Researcher: Which surface does the binder cover? The target is a PepSY domain-containing protein from the Terrabacteria group, possibly just one domain of it.

Target sequence: MEAKLGIIPVQEALAKYSALYPKDQLTKLQIEHEGPFLKYEMVGNDGQERHIYEFNAATEEVLKERSRPMKPKQKEPSRLARRALNTTNLLPLSEITEIALKQVPVDNPYQWELDRKKERTVWKVEIADQRGGAFYEVKVDAQDGTVVEYKVK

Starting minibinder, 89 residues: MEEKAKEIIEVQKKFLEKNAKDIKLIEEEGKLIFYFKSEKKGKEKRVERIIYLEPDTVSLEQYFIDEKGKKKFEFGDLAPFEEFVKVYQ

Here is the predicted structure of the unmutated complex.
Amino acid sequence: MEAKLGIIPVQEALAKYSALYPKDQLTKLQIEHEGPFLKYEMVGNDGQERHIYEFNAATEEVLKERSRPMKPKQKEPSRLARRALNTTNLLPLSEITEIALKQVPVDNPYQWELDRKKERTVWKVEIADQRGGAFYEVKVDAQDGTVVEYKVK
Amino acid sequence: MEEKAKEIIEVQKKFLEKNAKDIKLIEEEGKLIFYFKSEKKGKEKRVERIIYLEPDTVSLEQYFIDEKGKKKFEFGDLAPFEEFVKVYQ
Repeated sequence: MEAKLGIIPVQEALAKYSALYPKDQLTKLQIEHEGPFLKYEMVGNDGQERHIYEFNAATEEVLKERSRPMKPKQKEPSRLARRALNTTNLLPLSEITEIALKQVPVDNPYQWELDRKKERTVWKVEIADQRGGAFYEVKVDAQDGTVVEYKVK
Repeated sequence: MEEKAKEIIEVQKKFLEKNAKDIKLIEEEGKLIFYFKSEKKGKEKRVERIIYLEPDTVSLEQYFIDEKGKKKFEFGDLAPFEEFVKVYQ
């Protein structure tokens, strides 16, 4: 999927984040439109500071790099635990996308978001008609490929 | 450059004339902005479609404009120029 879009692989984006913030737990990874290109948006924390790192998904040009102290509610152990992603043993994005596409009658995936859903780390895949007539959202477990949610938007 | 923009305008206008109403085009350097009205579930909606022209690719972002004038992202597309044009031919 990444090669078709002309962007760096998700595993390289993860490695890039981990090199910058080796103590962080990731809470969000998103591939989305940013005007003329796609970007990676990555969010994580070390329990004290929240980090946001965004870059051009093709060229790796840094678009945003921010660190902010976490608010007291955000530091609560239960809240930290509920938002943490499991980034081990992720299925390839192409496999996730194929699973998601089987659920819907349209074929233009345009946005991917790795996020927490209860006990699962899930890919939210947004899919449209190429001409913009219909929109769907499919959530797929990032480790085992289980379809956990389907939504017409 | 100018020829790519002309071709995109042509295919978009032909498509939108068949599928939408009240089409307006604003041309800016490196991007084309279409405003139009379409219908979904019996309701008329106002749409902004922005097309960005890059040397080898075309990017599309589409927004719904609500009653208060706020823009809400609907979908995007990113493709090589020739593949983008084929969608609308």

Modeller: It covers two stretches of strand and loop on the target, H33 to L38 and A128 to F135, along with N108 and Y110. All structures and binding effects here are computed, not measured.

Researcher: Binder F75 rests against target Y110, A128, G132 and F135, and binder L78 against target L38. Does F75S with L78F strengthen or weaken the complex?

Modeller: It greatly weakens the predicted complex, leaving no reliable pose. Losing the ring at 75 may empty an aromatic patch, but L78F could also contribute.

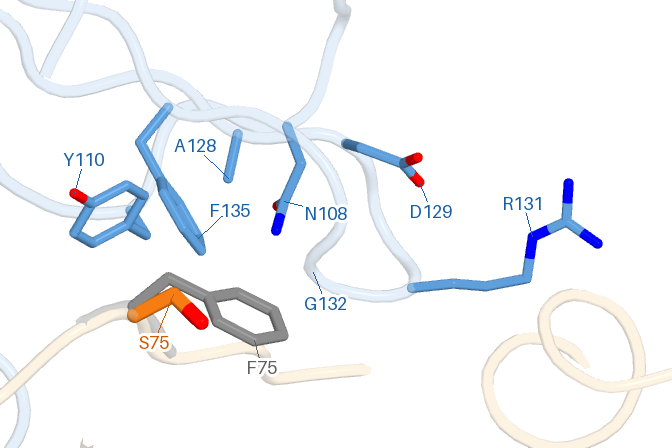
F75S overlaid on the parent's pose near target Y110, A128 and F135, with the old side chain gray, the new orange and target residues blue. These views use one predicted model apiece and draw its polar contacts as dashes; some don't hold up in repeat predictions, and the text doesn't count them.

Researcher: Binder D77 only grazes target H33, N108 and Q130. Is binding lost with D77E?

Modeller: No, predicted binding is preserved, and the parent, our best design so far, stays. E77 packs and hydrogen-bonds with Q130, and its backbone bonds to H33, without evident benefit.

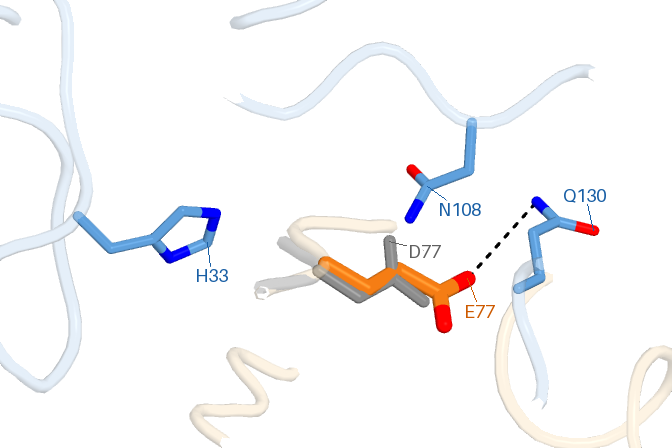
D77E beside target H33, N108 and Q130.

Researcher: Binder Q62 just brushes target G132. Is Q62V predicted to be the better binder?

Modeller: No, predicted worse. V62 has no lasting target contact, while binder F73 gains one with target H33. The contacts don't explain the decline.

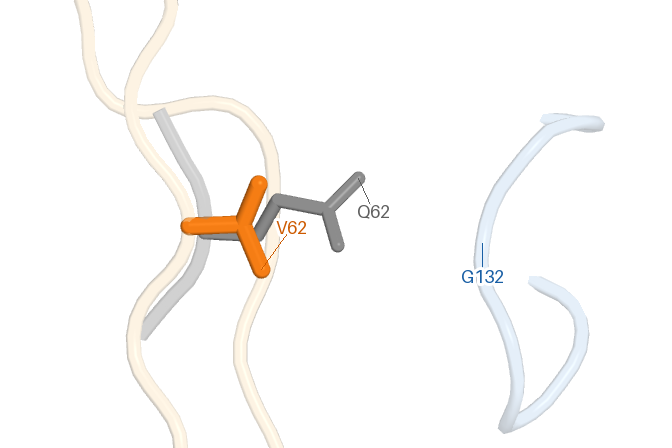
Q62V near target G132.

Researcher: Binder E54 touches target P36, and F75 sits in its aromatic patch. Is E54Q with F75Y stronger or weaker than the parent?

Modeller: Stronger in the prediction, so this becomes the parent. Q54 still touches P36. Y75 keeps the ring's contacts, adds target Q130 and hydrogen-bonds to the backbone of Q130 and G132. Its hydroxyl plausibly anchors that loop, though neither change is tested alone.

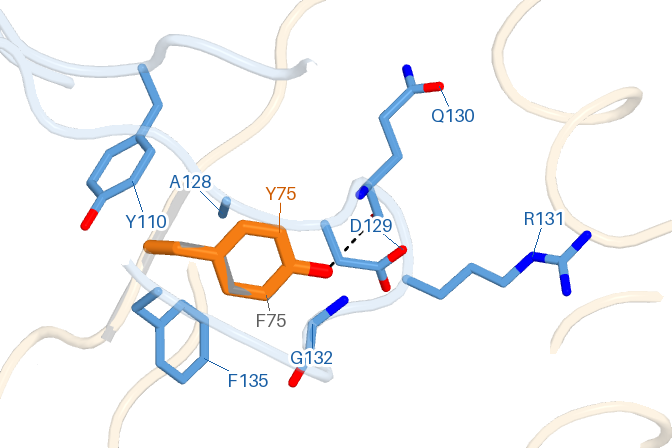
F75Y among target Y110, A128, Q130, G132 and F135.

Researcher: Binder Y88 now bonds to target Q130's backbone and lies against R131. Is binding better after Y88W, or not?

Modeller: Not better; predicted binding is about unchanged. W88 still covers R131 but loses the bond, and binder R49 and V87 each lose an R131 contact. Either ring seems adequate, and the parent stays.

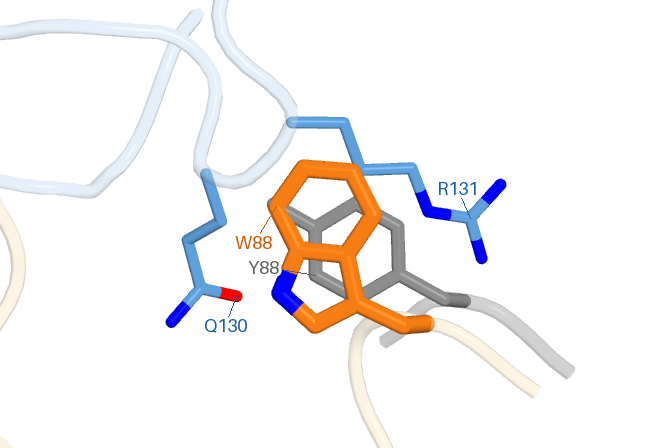
Y88W beside target Q130 and R131.

Researcher: Binder S59 bonds to target G35's backbone and touches P36. Can you tell me whether S59V damages the interface?

Modeller: No, predicted binding holds, though tyrosine and serine remain the parent's choices at 88 and 59. V59 keeps P36 without the hydrogen bond, and binder Q54 loses P36. That bond appears dispensable when valine fills the space.

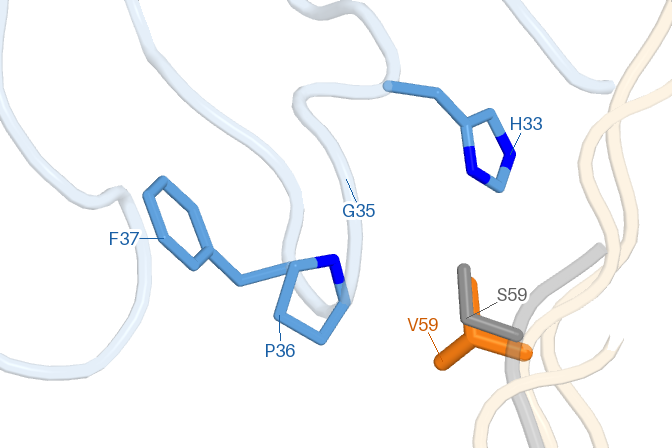
S59V near target G35 and P36.

Researcher: Binder Y52, like S59, contacts target G35 and P36. Does Y52E with S59R strengthen or weaken the complex?

Modeller: It weakens it severely in the model, and no dependable pose emerges. A glycine-proline turn probably suits a flat ring and a small neighbour better than two flexible, charged side chains, but their effects can't be separated.

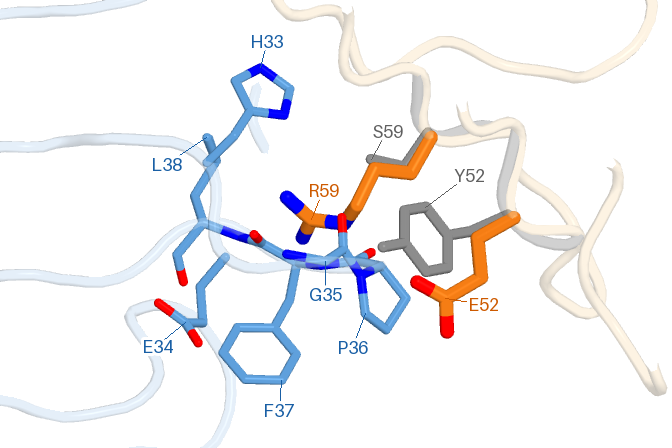
S59R and Y52E overlaid on the parent's pose near target G35 and P36.

Researcher: Binder V87 nestles against target Q130 and R131, and its backbone bonds to R131. Is binding lost with V87A?

Modeller: Yes, predicted binding declines. A87 retains the bond and Q130 but stops packing against R131, and binder Y75 loses its Q130 packing. In this parent, valine may help support the target loop.

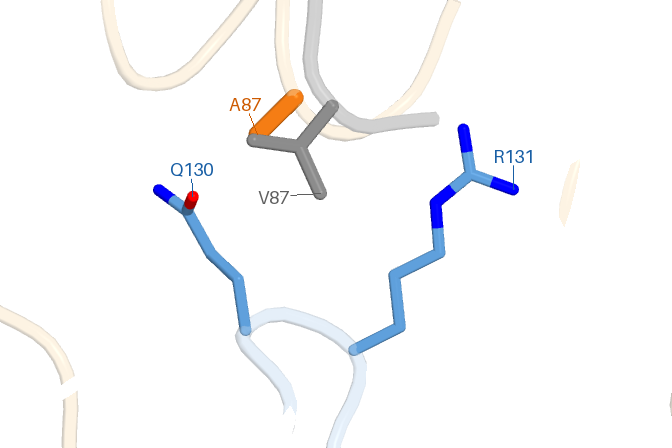
V87A beside target Q130 and R131.

Researcher: Binder E74 touches target F135 and bonds through its backbone to Y110, while S59 meets the target's turn. Is S59G with E74L predicted to bind better?

Modeller: No, predicted far worse. G59 has no stable target contact, L74 keeps the bond but loses F135, and binder Y75 stops packing against target Q130. Glycine may also loosen the binder's strand; either change could be responsible.

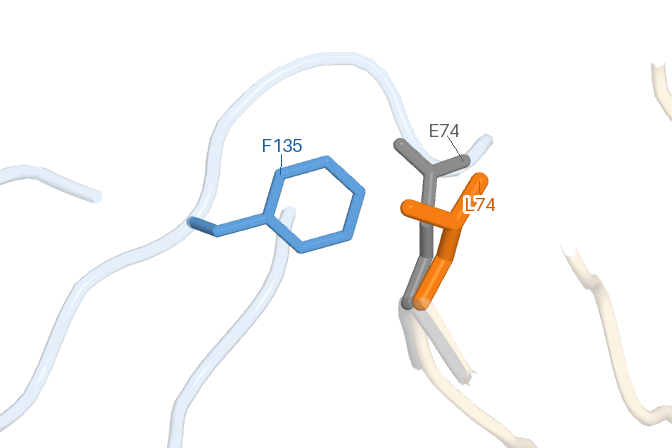
E74L near target F135.

Researcher: Back to binder D77, with its glancing contacts to target H33, N108 and Q130. Is D77V stronger or weaker than the parent?

Modeller: Stronger, as modelled, and it becomes the parent. V77 packs against Q130, though binder V87 loses its backbone bond to target R131. Glutamate also reached Q130 without helping, so the gain may come from shedding charge or from valine's preference for strands.

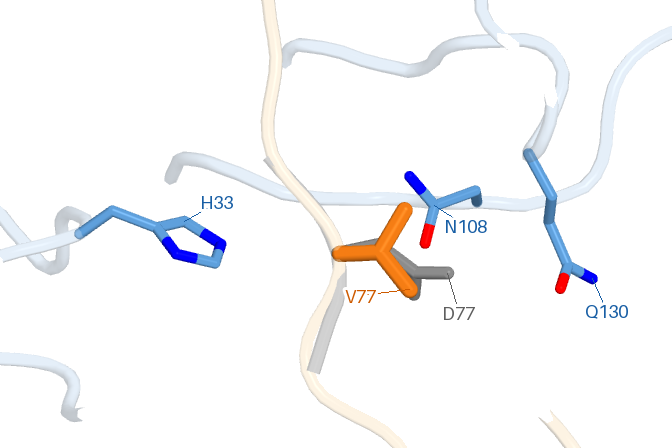
D77V beside target H33, N108 and Q130.

Researcher: Binder R49 bonds to target R131's backbone, and L78 touches target L38. Is binding better after R49V with L78M, or not?

Modeller: Not better; it's predicted to be worse. M78 adds target H33 and F37, but V49 makes no consistent contact. Losing arginine's reach may outweigh the extra packing, although methionine could itself fit poorly.

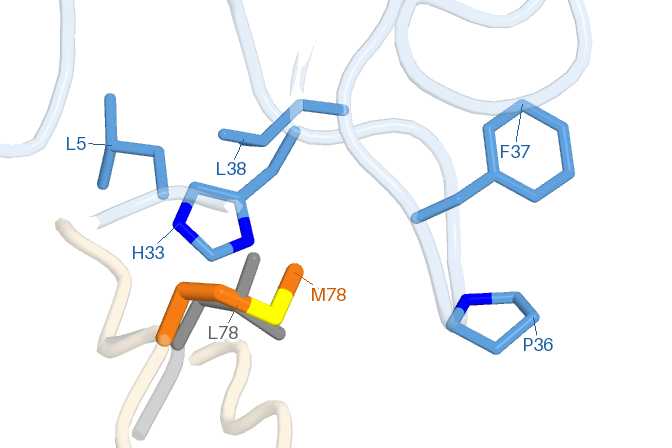
L78M near target H33, F37 and L38.

Researcher: Binder E61 lies against target H33 and G35 and bonds to G35's backbone, while V87 touches target Q130 and R131. Does E61T with V87A damage the interface?

Modeller: No, binding is expected to hold, and the parent stays. T61 keeps only H33, A87 only Q130, and binder Q54 loses target P36. V87A alone hurt earlier, so T61 or the inherited V77 may compensate; the contacts don't show how.

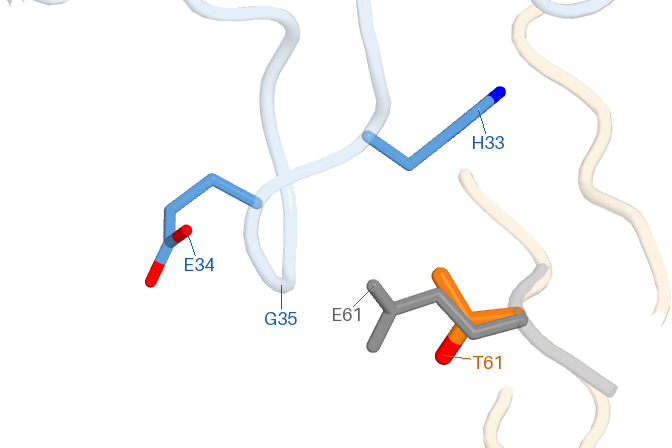
E61T near target H33, E34 and G35.

Researcher: Binder F15 leans on target R131, and Y75 spans the aromatic patch and neighbouring loop. Does F15D with Y75V strengthen or weaken the complex?

Modeller: It sharply weakens predicted binding. D15 forms a salt bridge with R131. V75 keeps target Y110, A128 and F135 but loses Q130 and G132, including both hydrogen bonds. The charge pair seemingly cannot make up for two missing rings.

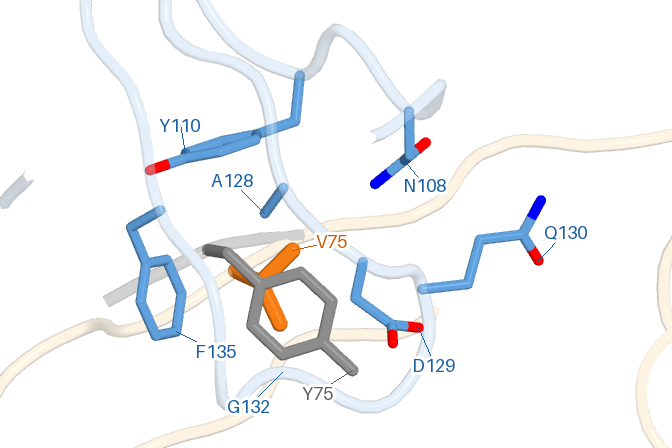
Y75V among target Y110, A128, Q130, G132 and F135.

Researcher: Binder L60 scarcely meets target H33, and R49 has its bond to target R131. Is binding lost with R49L and L60F?

Modeller: Yes, predicted binding falls steeply. L49 has no persistent target contact, and F60 only skims H33 and target Q130. Both variants lacking R49 fare worse, suggesting its bond matters, but each carries a second change.

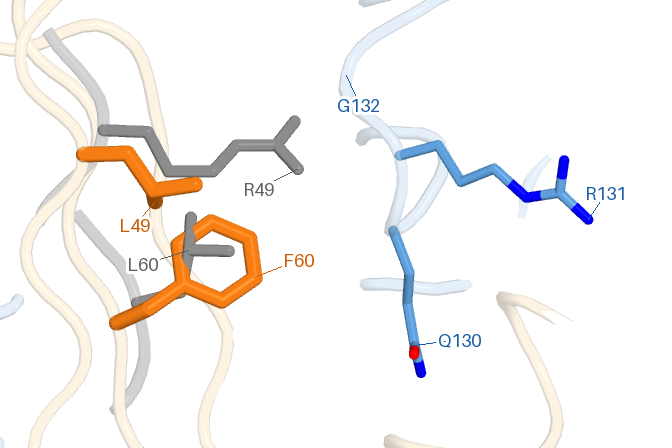
R49L and L60F near target Q130, R131 and G132.

Researcher: Binder G76 bonds through its backbone to target N108, and S59 to target G35 through a hydrogen bond of its own. Is S59T with G76Q predicted to bind better?

Modeller: No, predicted much worse. T59 bonds to target P36's backbone instead. Q76 keeps N108 and reaches target H33, while binder E61 loses its H33 packing and Q54 loses P36. Since the similarly shaped valine was tolerated at 59, crowding at 76 is the likelier cause.

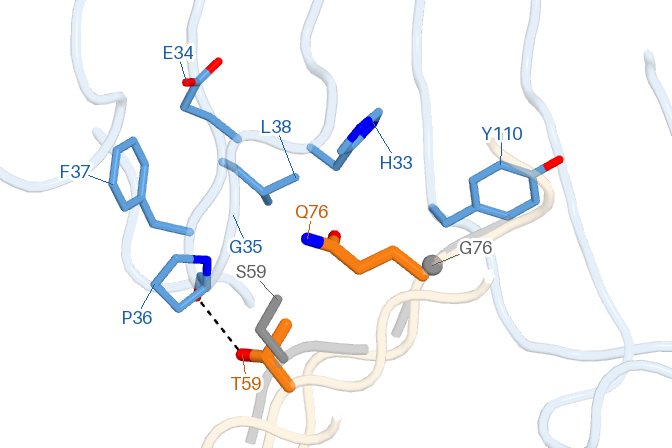
G76Q and S59T near target H33, G35, P36 and Y110.

Researcher: Binder K40 makes only marginal contact with target F135 and K153. Is K40I stronger or weaker than the parent?

Modeller: Neither; it's predicted about on par, so the parent stays. I40 has no regular target contact, though binder Y75 gains a bond to target R131's backbone. Position 40 seems peripheral.

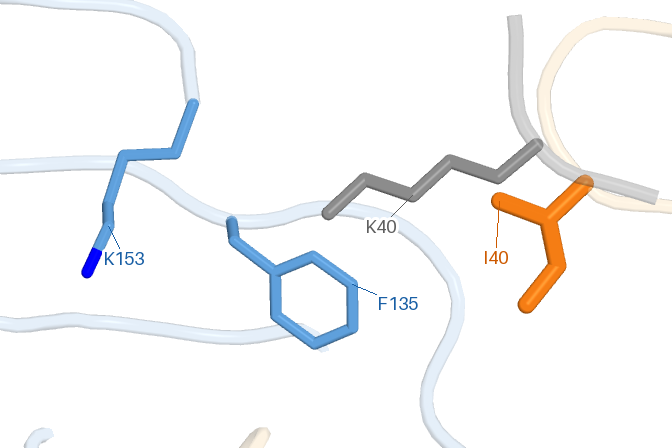
K40I near target F135 and K153.

Researcher: Which design comes out best overall?

Modeller: The one carrying E54Q, F75Y and D77V, with a confidently modelled interface and far better predicted binding than the start.

Final sequence: MEEKAKEIIEVQKKFLEKNAKDIKLIEEEGKLIFYFKSEKKGKEKRVERIIYLQPDTVSLEQYFIDEKGKKKFEYGVLAPFEEFVKVYQ

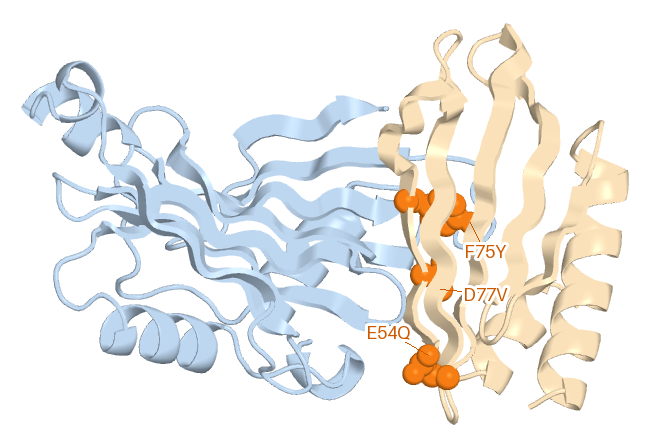
The final complex, with the target pale blue, the binder pale orange and the changed side chains E54Q, F75Y and D77V as orange spheres.

Researcher: What does this target want from a binder?

Modeller: The predictions favor a binder strand running from 73 to 78, with backbone bonds from 74 and 76 to target Y110 and N108. They favor tyrosine at 75, covering target Y110, A128 and F135 while bonding to the adjacent loop, glycine at 76, and valine over an acid at 77.

At the target's G35–P36 turn, they favor binder Y52, Q54 and a compact serine or valine at 59. Around target R131, they favor F15, the long polar R49, V87 and an aromatic ring at 88.

They argue against shrinking 75, enlarging 76, putting charges at 52 and 59, or making 49 hydrophobic, though those warnings all come from paired changes. Replacing Q62 with valine is also disfavored, despite how little it touches the target.